Biochemist: An exposed phenylalanine sits on a strand of our target, a bacterial single-stranded DNA-binding protein, with an 87-residue minibinder modelled against it.

The target sequence is: MATATVAEDRGPEPLNAVQLRGRISAVPQTRELPSGDLVVTFRVAVPRPRRRGGGSRAVVDAIDIACWTARTRGYAVRLAVGDAVEVEGALRRRFFASGDGRVSRYEVEASTLRRPRPVRRG

The starting binder is: NLEEYRQALNTIDDIVPMVAKDQLEGPTGIKVLSATLDKDIVYATAKYKDKNGNKKEMIMKLEVMPELEKAKNGGELISYYPLEIIQ

How do they meet?

Structural biologist: That ring is target Phe95, which lies against the binder's first helix and fourth strand. The binder's third strand and loops reach toward target Leu33, Pro34 and Trp68. Every structure and binding verdict here is computed, not measured.

Biochemist: Is the p.Leu68Trp + p.Tyr80Glu variant going to bind the target worse?

Structural biologist: Yes, far worse than the start, by prediction. Binder Leu68 rests on target Gln29 and Arg31, while binder Tyr80 meets target Phe95 through packing and a backbone hydrogen bond. The variant cannot be placed reliably, so neither swap can be singled out.

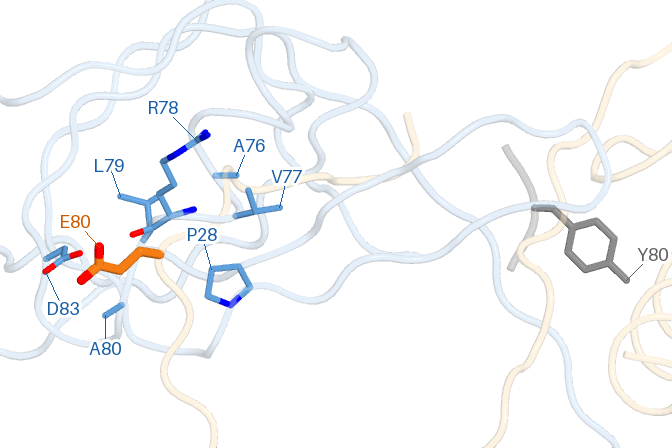
The p.Tyr80Glu swap, overlaid on the earlier pose, with the old side chain gray, the new one orange and target residues, including Pro28, Arg78 and Asp83, blue. Dashes in these pictures mark polar contacts in a single prediction; the text follows the consensus of the predictions, so the two can differ.

Biochemist: Tell me what p.Glu63Leu does to affinity for the target.

Structural biologist: It raises predicted affinity, making this the incumbent, the best design so far and the base for further swaps. Glu63, on the binder's third strand, touches target Trp68 but sits near the negative target Asp37. Leucine keeps the tryptophan contact and probably helps by removing the repulsion.

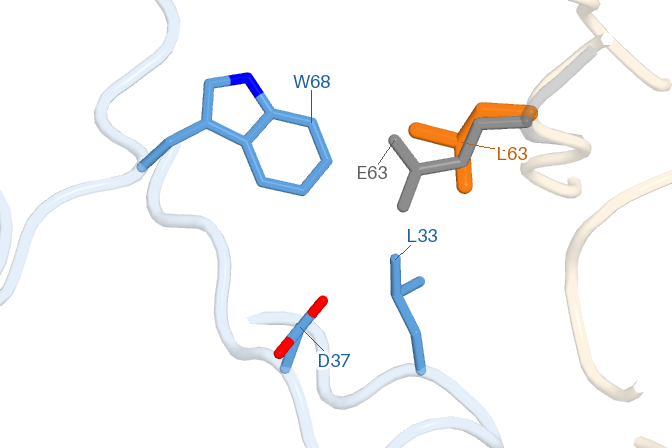
The p.Glu63Leu swap beside target Leu33, Asp37 and Trp68.

Biochemist: Could p.Tyr80Phe cost the binder some of its grip?

Structural biologist: No, the modelled grip stays about as before, and so the incumbent remains. This fourth-strand position loses its contact with target Ala97 but keeps its backbone hydrogen bond to target Phe95. The hydroxyl appears dispensable.

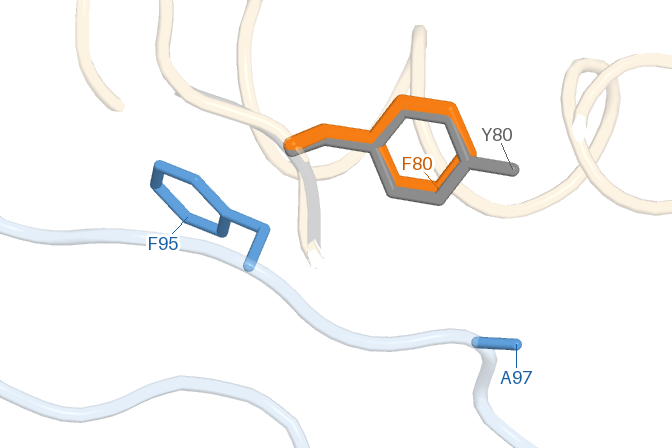
The p.Tyr80Phe swap with target Phe95 and Ala97.

Biochemist: Does p.Val19Gln make this a better binder?

Structural biologist: No, it is predicted to be a worse one. Val19, in the binder's first helix, lies against target Phe95, whereas glutamine only grazes target Asn16. The helix also loses contacts with target Pro34 and Ala97, suggesting that a polar group here changes how it sits.

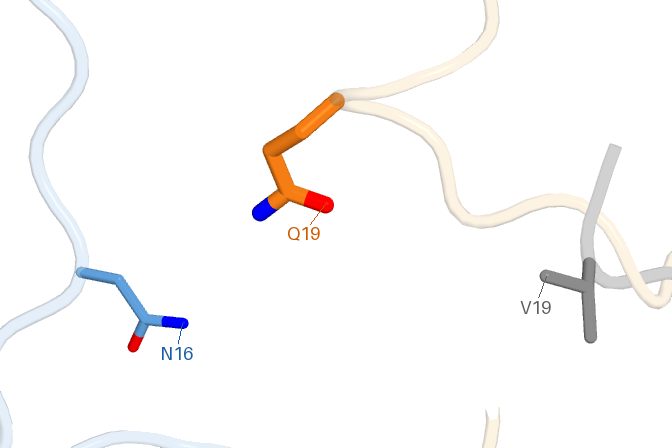
The p.Val19Gln swap near target Asn16, with the old binder overlaid on the new pose.

Biochemist: Would the p.Glu69Phe variant hurt the binder's grip?

Structural biologist: Yes, it is expected to weaken binding. Glu69, in a binder loop, forms a salt bridge with target Arg105, and phenylalanine finds no lasting partner. The swap seems to give up a charge pair for little return.

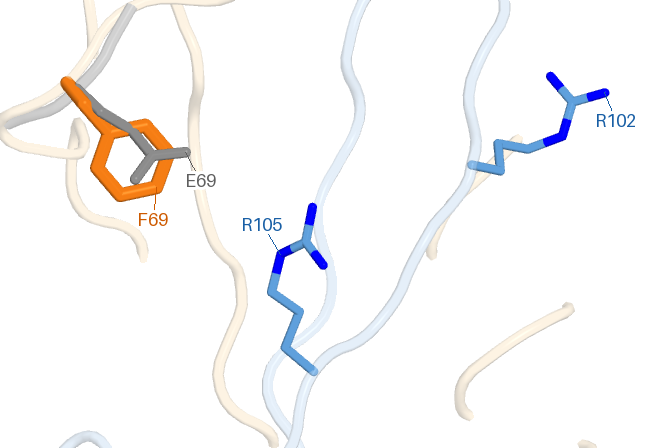
The p.Glu69Phe swap with target Arg102 and Arg105.

Biochemist: Is p.Leu63Arg + p.Asn73Ser going to bind worse?

Structural biologist: No, better in the prediction, and it becomes the incumbent. Binder Arg63 keeps the packing against target Trp68 and adds a salt bridge to target Asp37. At binder loop position 73, neither residue holds a steady contact in this comparison. The charge pair is the likelier explanation, though the swaps are not separated.

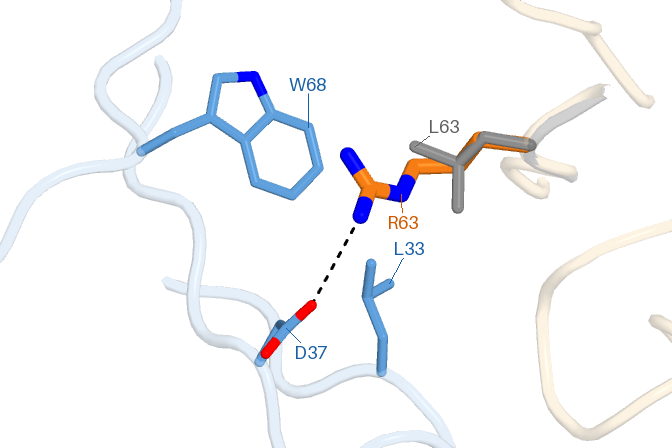
The p.Leu63Arg swap among target Leu33, Asp37 and Trp68.

Biochemist: What does p.Met65Glu do to affinity?

Structural biologist: It sharply lowers computed affinity. Met65, on the binder's third strand, leans on target Leu33. Glutamate instead forms salt bridges with target Arg31 and Arg94. Those look attractive, but they may not repay the cost of stripping water from a carboxylate where a greasy side chain fits.

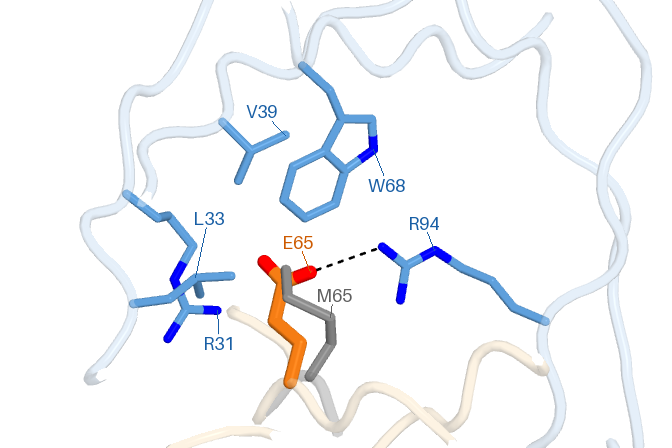
The p.Met65Glu swap with target Arg31, Leu33, Val39, Trp68 and Arg94.

Biochemist: Could p.Ser79Gly cost the binder some grip?

Structural biologist: Yes, the predicted grip loosens. Binder Ser79 fits against target Arg94 and Phe96, while glycine merely brushes target Phe95 and Phe96. Besides removing packing, glycine may make the binder's fourth strand too flexible.

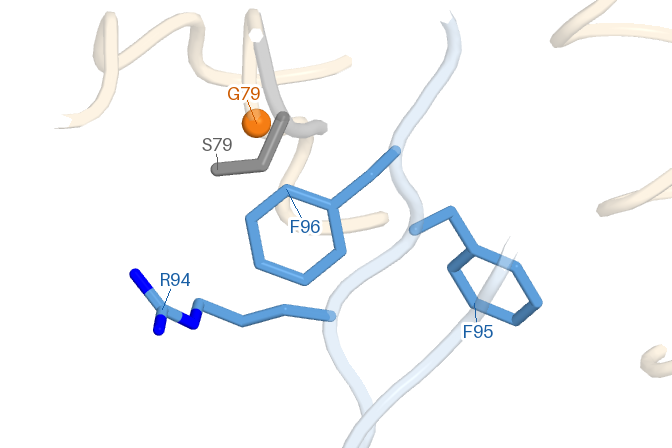
The p.Ser79Gly swap opposite target Arg94, Phe95 and Phe96.

Biochemist: Does p.Lys39Tyr improve the binder?

Structural biologist: No, it is predicted to be far worse. Lys39, in a binder loop, lies along target Pro34 and Ser35. With tyrosine, no dependable binding arrangement emerges. A rigid ring might fit that turn poorly, but there are no new contacts to confirm it.

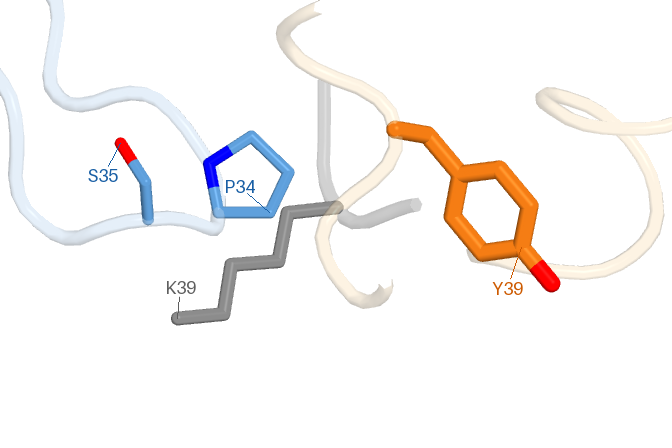
The p.Lys39Tyr swap by target Pro34 and Ser35.

Biochemist: Would p.Arg63Pro hurt the grip?

Structural biologist: Yes, it should weaken binding greatly, and the modelled complex becomes uncertain. Proline cannot reproduce binder Arg63's salt bridge to target Asp37 or its long reach across target Trp68. It also lacks a backbone amide hydrogen, so it may disrupt the strand itself.

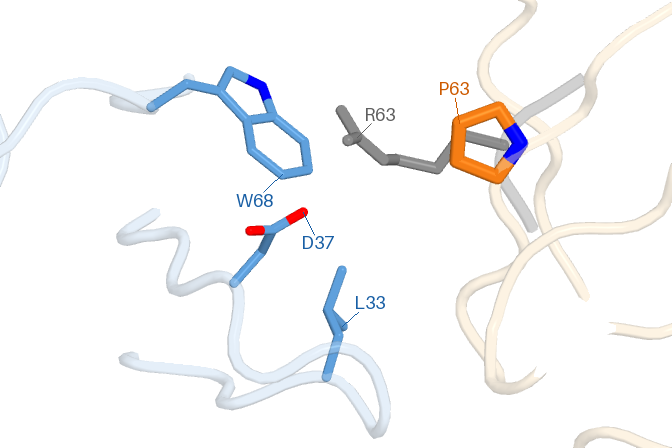
The p.Arg63Pro swap with target Leu33, Asp37 and Trp68.

Biochemist: Is the p.Thr11Tyr variant going to bind worse?

Structural biologist: No, it is predicted to bind better, and it takes over as incumbent. Thr11, in the binder's first helix, touches only target Ala97. Tyrosine also reaches target Ser98 and Arg102 and hydrogen bonds to the backbone of target Gly99. Nearby, binder Asp14 gains a salt bridge to that arginine. These gains apparently outweigh some lost packing at binder Ile15 and Met18.

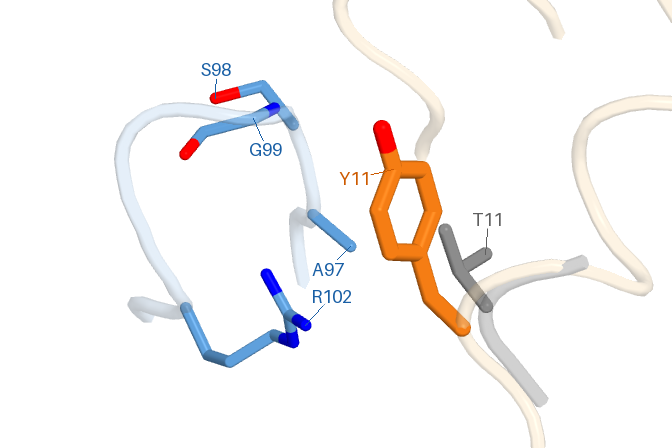
The p.Thr11Tyr swap beside target Ala97, Ser98, Gly99 and Arg102.

Biochemist: Tell me what p.Tyr11Val + p.Asp40Met does to affinity.

Structural biologist: It lowers predicted affinity steeply, leaving no trustworthy placement. Valine lacks binder Tyr11's reach and hydroxyl. Binder loop residue Asp40 touches target Leu33 and Pro34 and makes hydrogen bonds to target Ser35, which methionine is ill suited to replace. Either loss, or both, could be responsible.

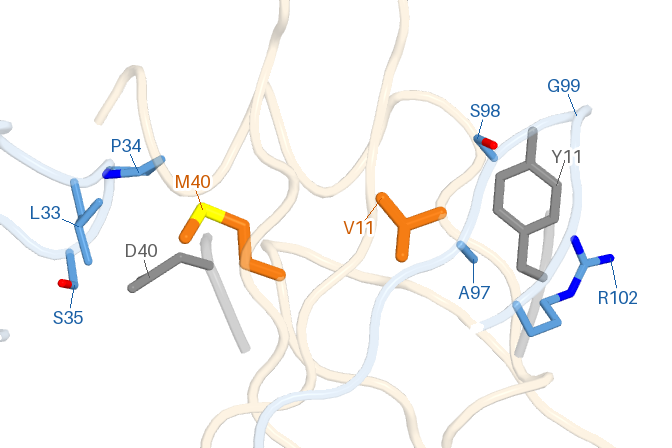
The p.Tyr11Val + p.Asp40Met variant overlaid on the earlier pose, with target residues including Pro34, Ser35, Ala97 and Arg102.

Biochemist: Could p.Ile59Thr cost any grip?

Structural biologist: No, the computed grip is much the same, and the incumbent stays. Neither residue at this third-strand position of the binder steadily touches the target, which probably explains the tolerance.

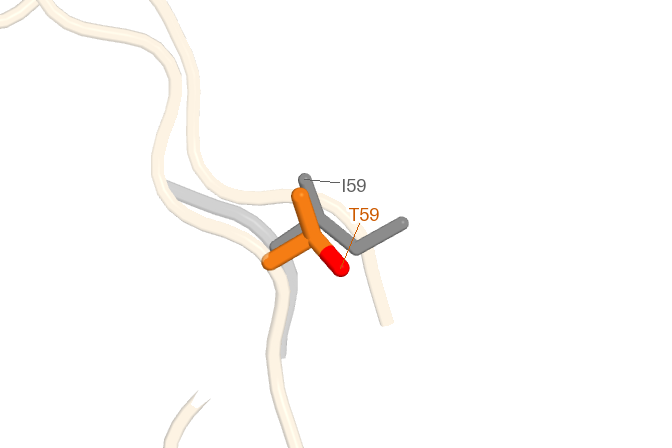
The p.Ile59Thr swap, with no target residue near enough to draw.

Biochemist: Does p.Glu67Leu + p.Tyr80His make a better binder?

Structural biologist: No, a far worse one by prediction, with no convincing docked arrangement. Binder loop residue Glu67 pairs with target Arg94 and touches target Phe96, and leucine cannot supply that charge. Binder Tyr80 covers target Phe95 and Ala97, which may suit the more polar histidine less well. Their separate effects are unknown.

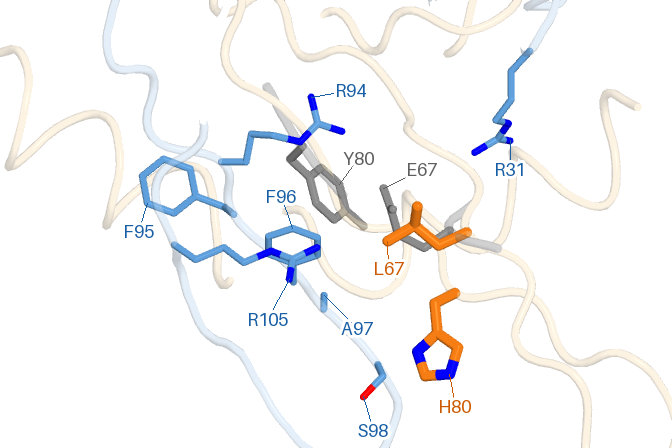
The p.Glu67Leu + p.Tyr80His variant overlaid on the earlier pose, with target residues including Arg94, Phe95, Phe96 and Ala97.

Biochemist: Would p.Glu76Ile hurt the binder's grip?

Structural biologist: No, predicted binding holds steady, and the swap is not carried forward. Either side chain in this binder loop only skims target Ala97 and Ser98, so its chemistry seems to matter little.

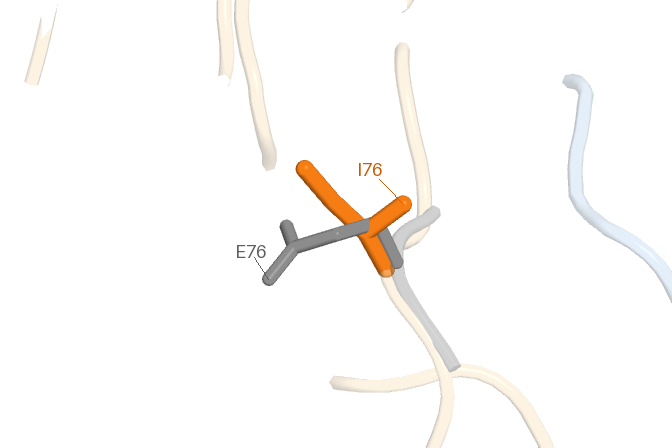
The p.Glu76Ile swap, with no target residue within drawing range.

Biochemist: Is p.Glu76Ile + p.Ile78Thr going to bind worse?

Structural biologist: No, about equally in the model, so the incumbent stands. Binder position 76 remains peripheral. On the binder's fourth strand, Thr78 keeps isoleucine's hydrogen bond to target Ala97, which joins the two backbones and needs no side-chain atom.

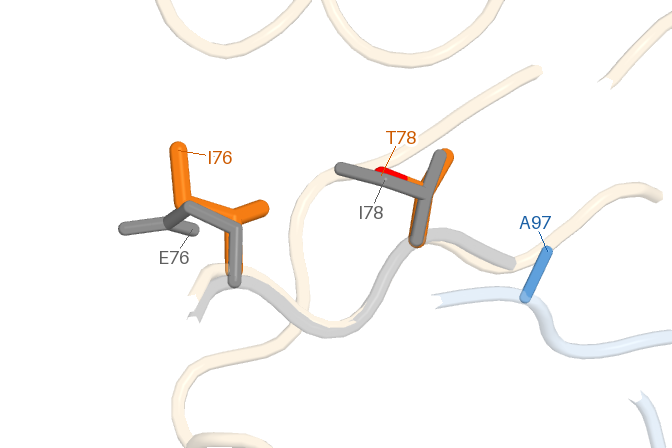
The p.Glu76Ile + p.Ile78Thr swaps with target Ala97.

Biochemist: What does p.Ile78Val do to affinity?

Structural biologist: It leaves expected affinity essentially unchanged, and the incumbent keeps its isoleucine. The backbone bond to target Ala97 persists. Isoleucine, threonine and valine are all beta-branched and comfortable in strands, which may be why each serves.

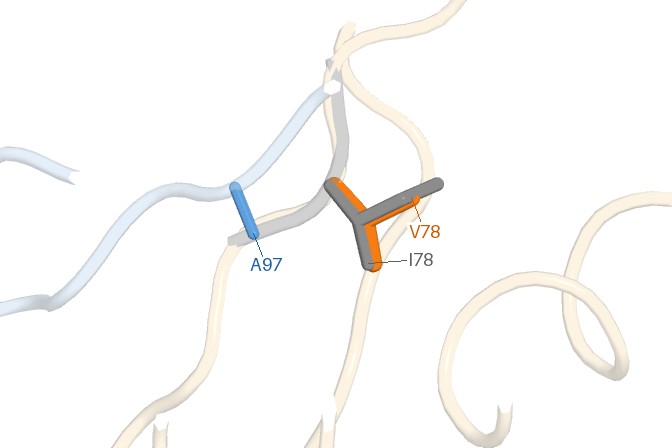
The p.Ile78Val swap next to target Ala97.

Biochemist: Could p.Thr45Lys + p.Met65Glu cost the binder some grip?

Structural biologist: Yes, the modelled grip loosens greatly. Position 45, on the binder's second strand, has no stable target contact either way. Binder Glu65 keeps methionine's contacts with target Arg31 and Leu33 and bridges to target Arg31 and Arg94, but binder Asp40 and Tyr81 lose hydrogen bonds to target Ser35 and Arg92, respectively. Since p.Met65Glu also fares badly alone, it is the likely cause.

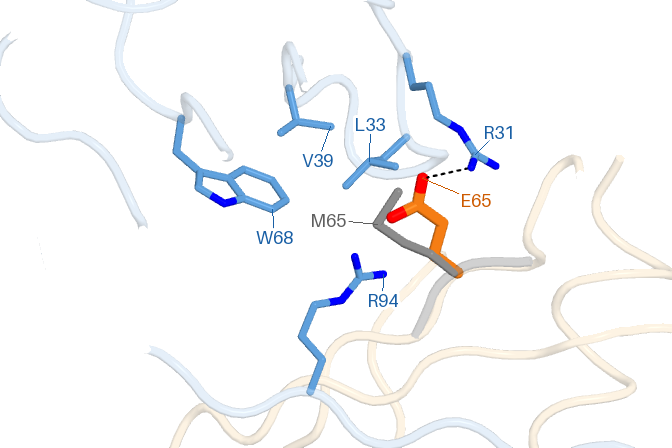
The p.Met65Glu swap amid target Arg31, Leu33, Val39, Trp68 and Arg94.

Biochemist: Does p.Tyr11Asn make this a better binder?

Structural biologist: No, a worse one, according to the prediction. Asparagine still touches target Ala97 but gives up target Ser98, Gly99 and Arg102, and binder Asp14 loses its salt bridge to that arginine. Like threonine, it seems too short to span the patch.

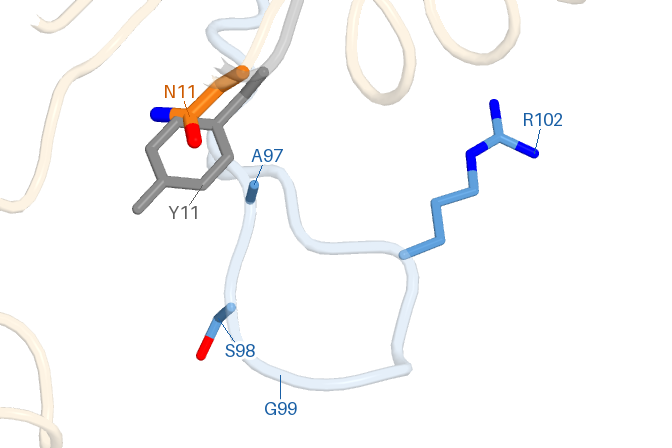
The p.Tyr11Asn swap with target Ala97, Ser98, Gly99 and Arg102.

Biochemist: Which design comes out best overall?

Structural biologist: The incumbent carrying p.Thr11Tyr + p.Glu63Arg + p.Asn73Ser. It is predicted to bind far better than the start, and its interface is modelled with confidence.

Its sequence is: NLEEYRQALNYIDDIVPMVAKDQLEGPTGIKVLSATLDKDIVYATAKYKDKNGNKKEMIMKLRVMPELEKAKSGGELISYYPLEIIQ

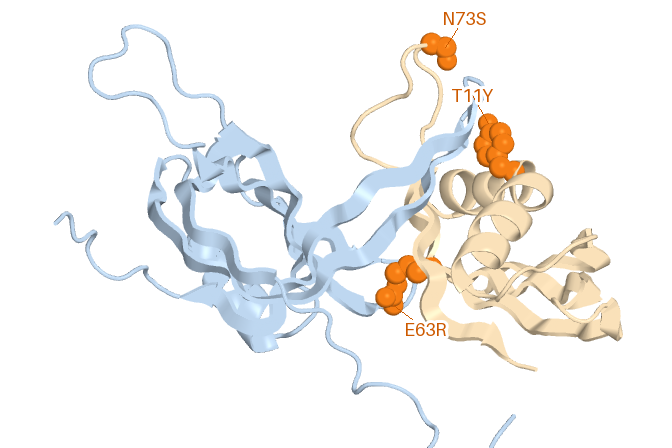
The whole final complex, with the target pale blue, the binder pale orange and side chains that differ from the start as orange spheres.

Biochemist: So what does this target want from a binder?

Structural biologist: The predictions favor a strand that pairs with the backbone of target Phe95 and Ala97 through binder positions 80 and 78. Along that binder strand, beta-branched residues serve at 78, serine beats glycine at 79, and tyrosine or phenylalanine suits 80. On the binder's helix, they favor nonpolar Val19 against target Phe95 and a tyrosine at 11 that reaches the target's Gly99 loop.

At binder position 63, they favor packing against target Trp68 without a negative charge beside target Asp37. Arginine does best, though it arrives together with binder Ser73, which hydrogen bonds to target Asp100 in the final model. They also favor keeping binder Met65 against target Leu33, binder Lys39 by target Pro34, and an acid at binder 69. Binder Asp40, Glu67 and Leu68 look worth preserving, but that evidence comes only from paired swaps, while binder positions 59 and 76 tolerate the changes tried.

On the binder, the predictions disfavor proline at 63, glutamine at 19, tyrosine at 39, phenylalanine at 69, and glutamate at 65, even with target arginines there to meet it.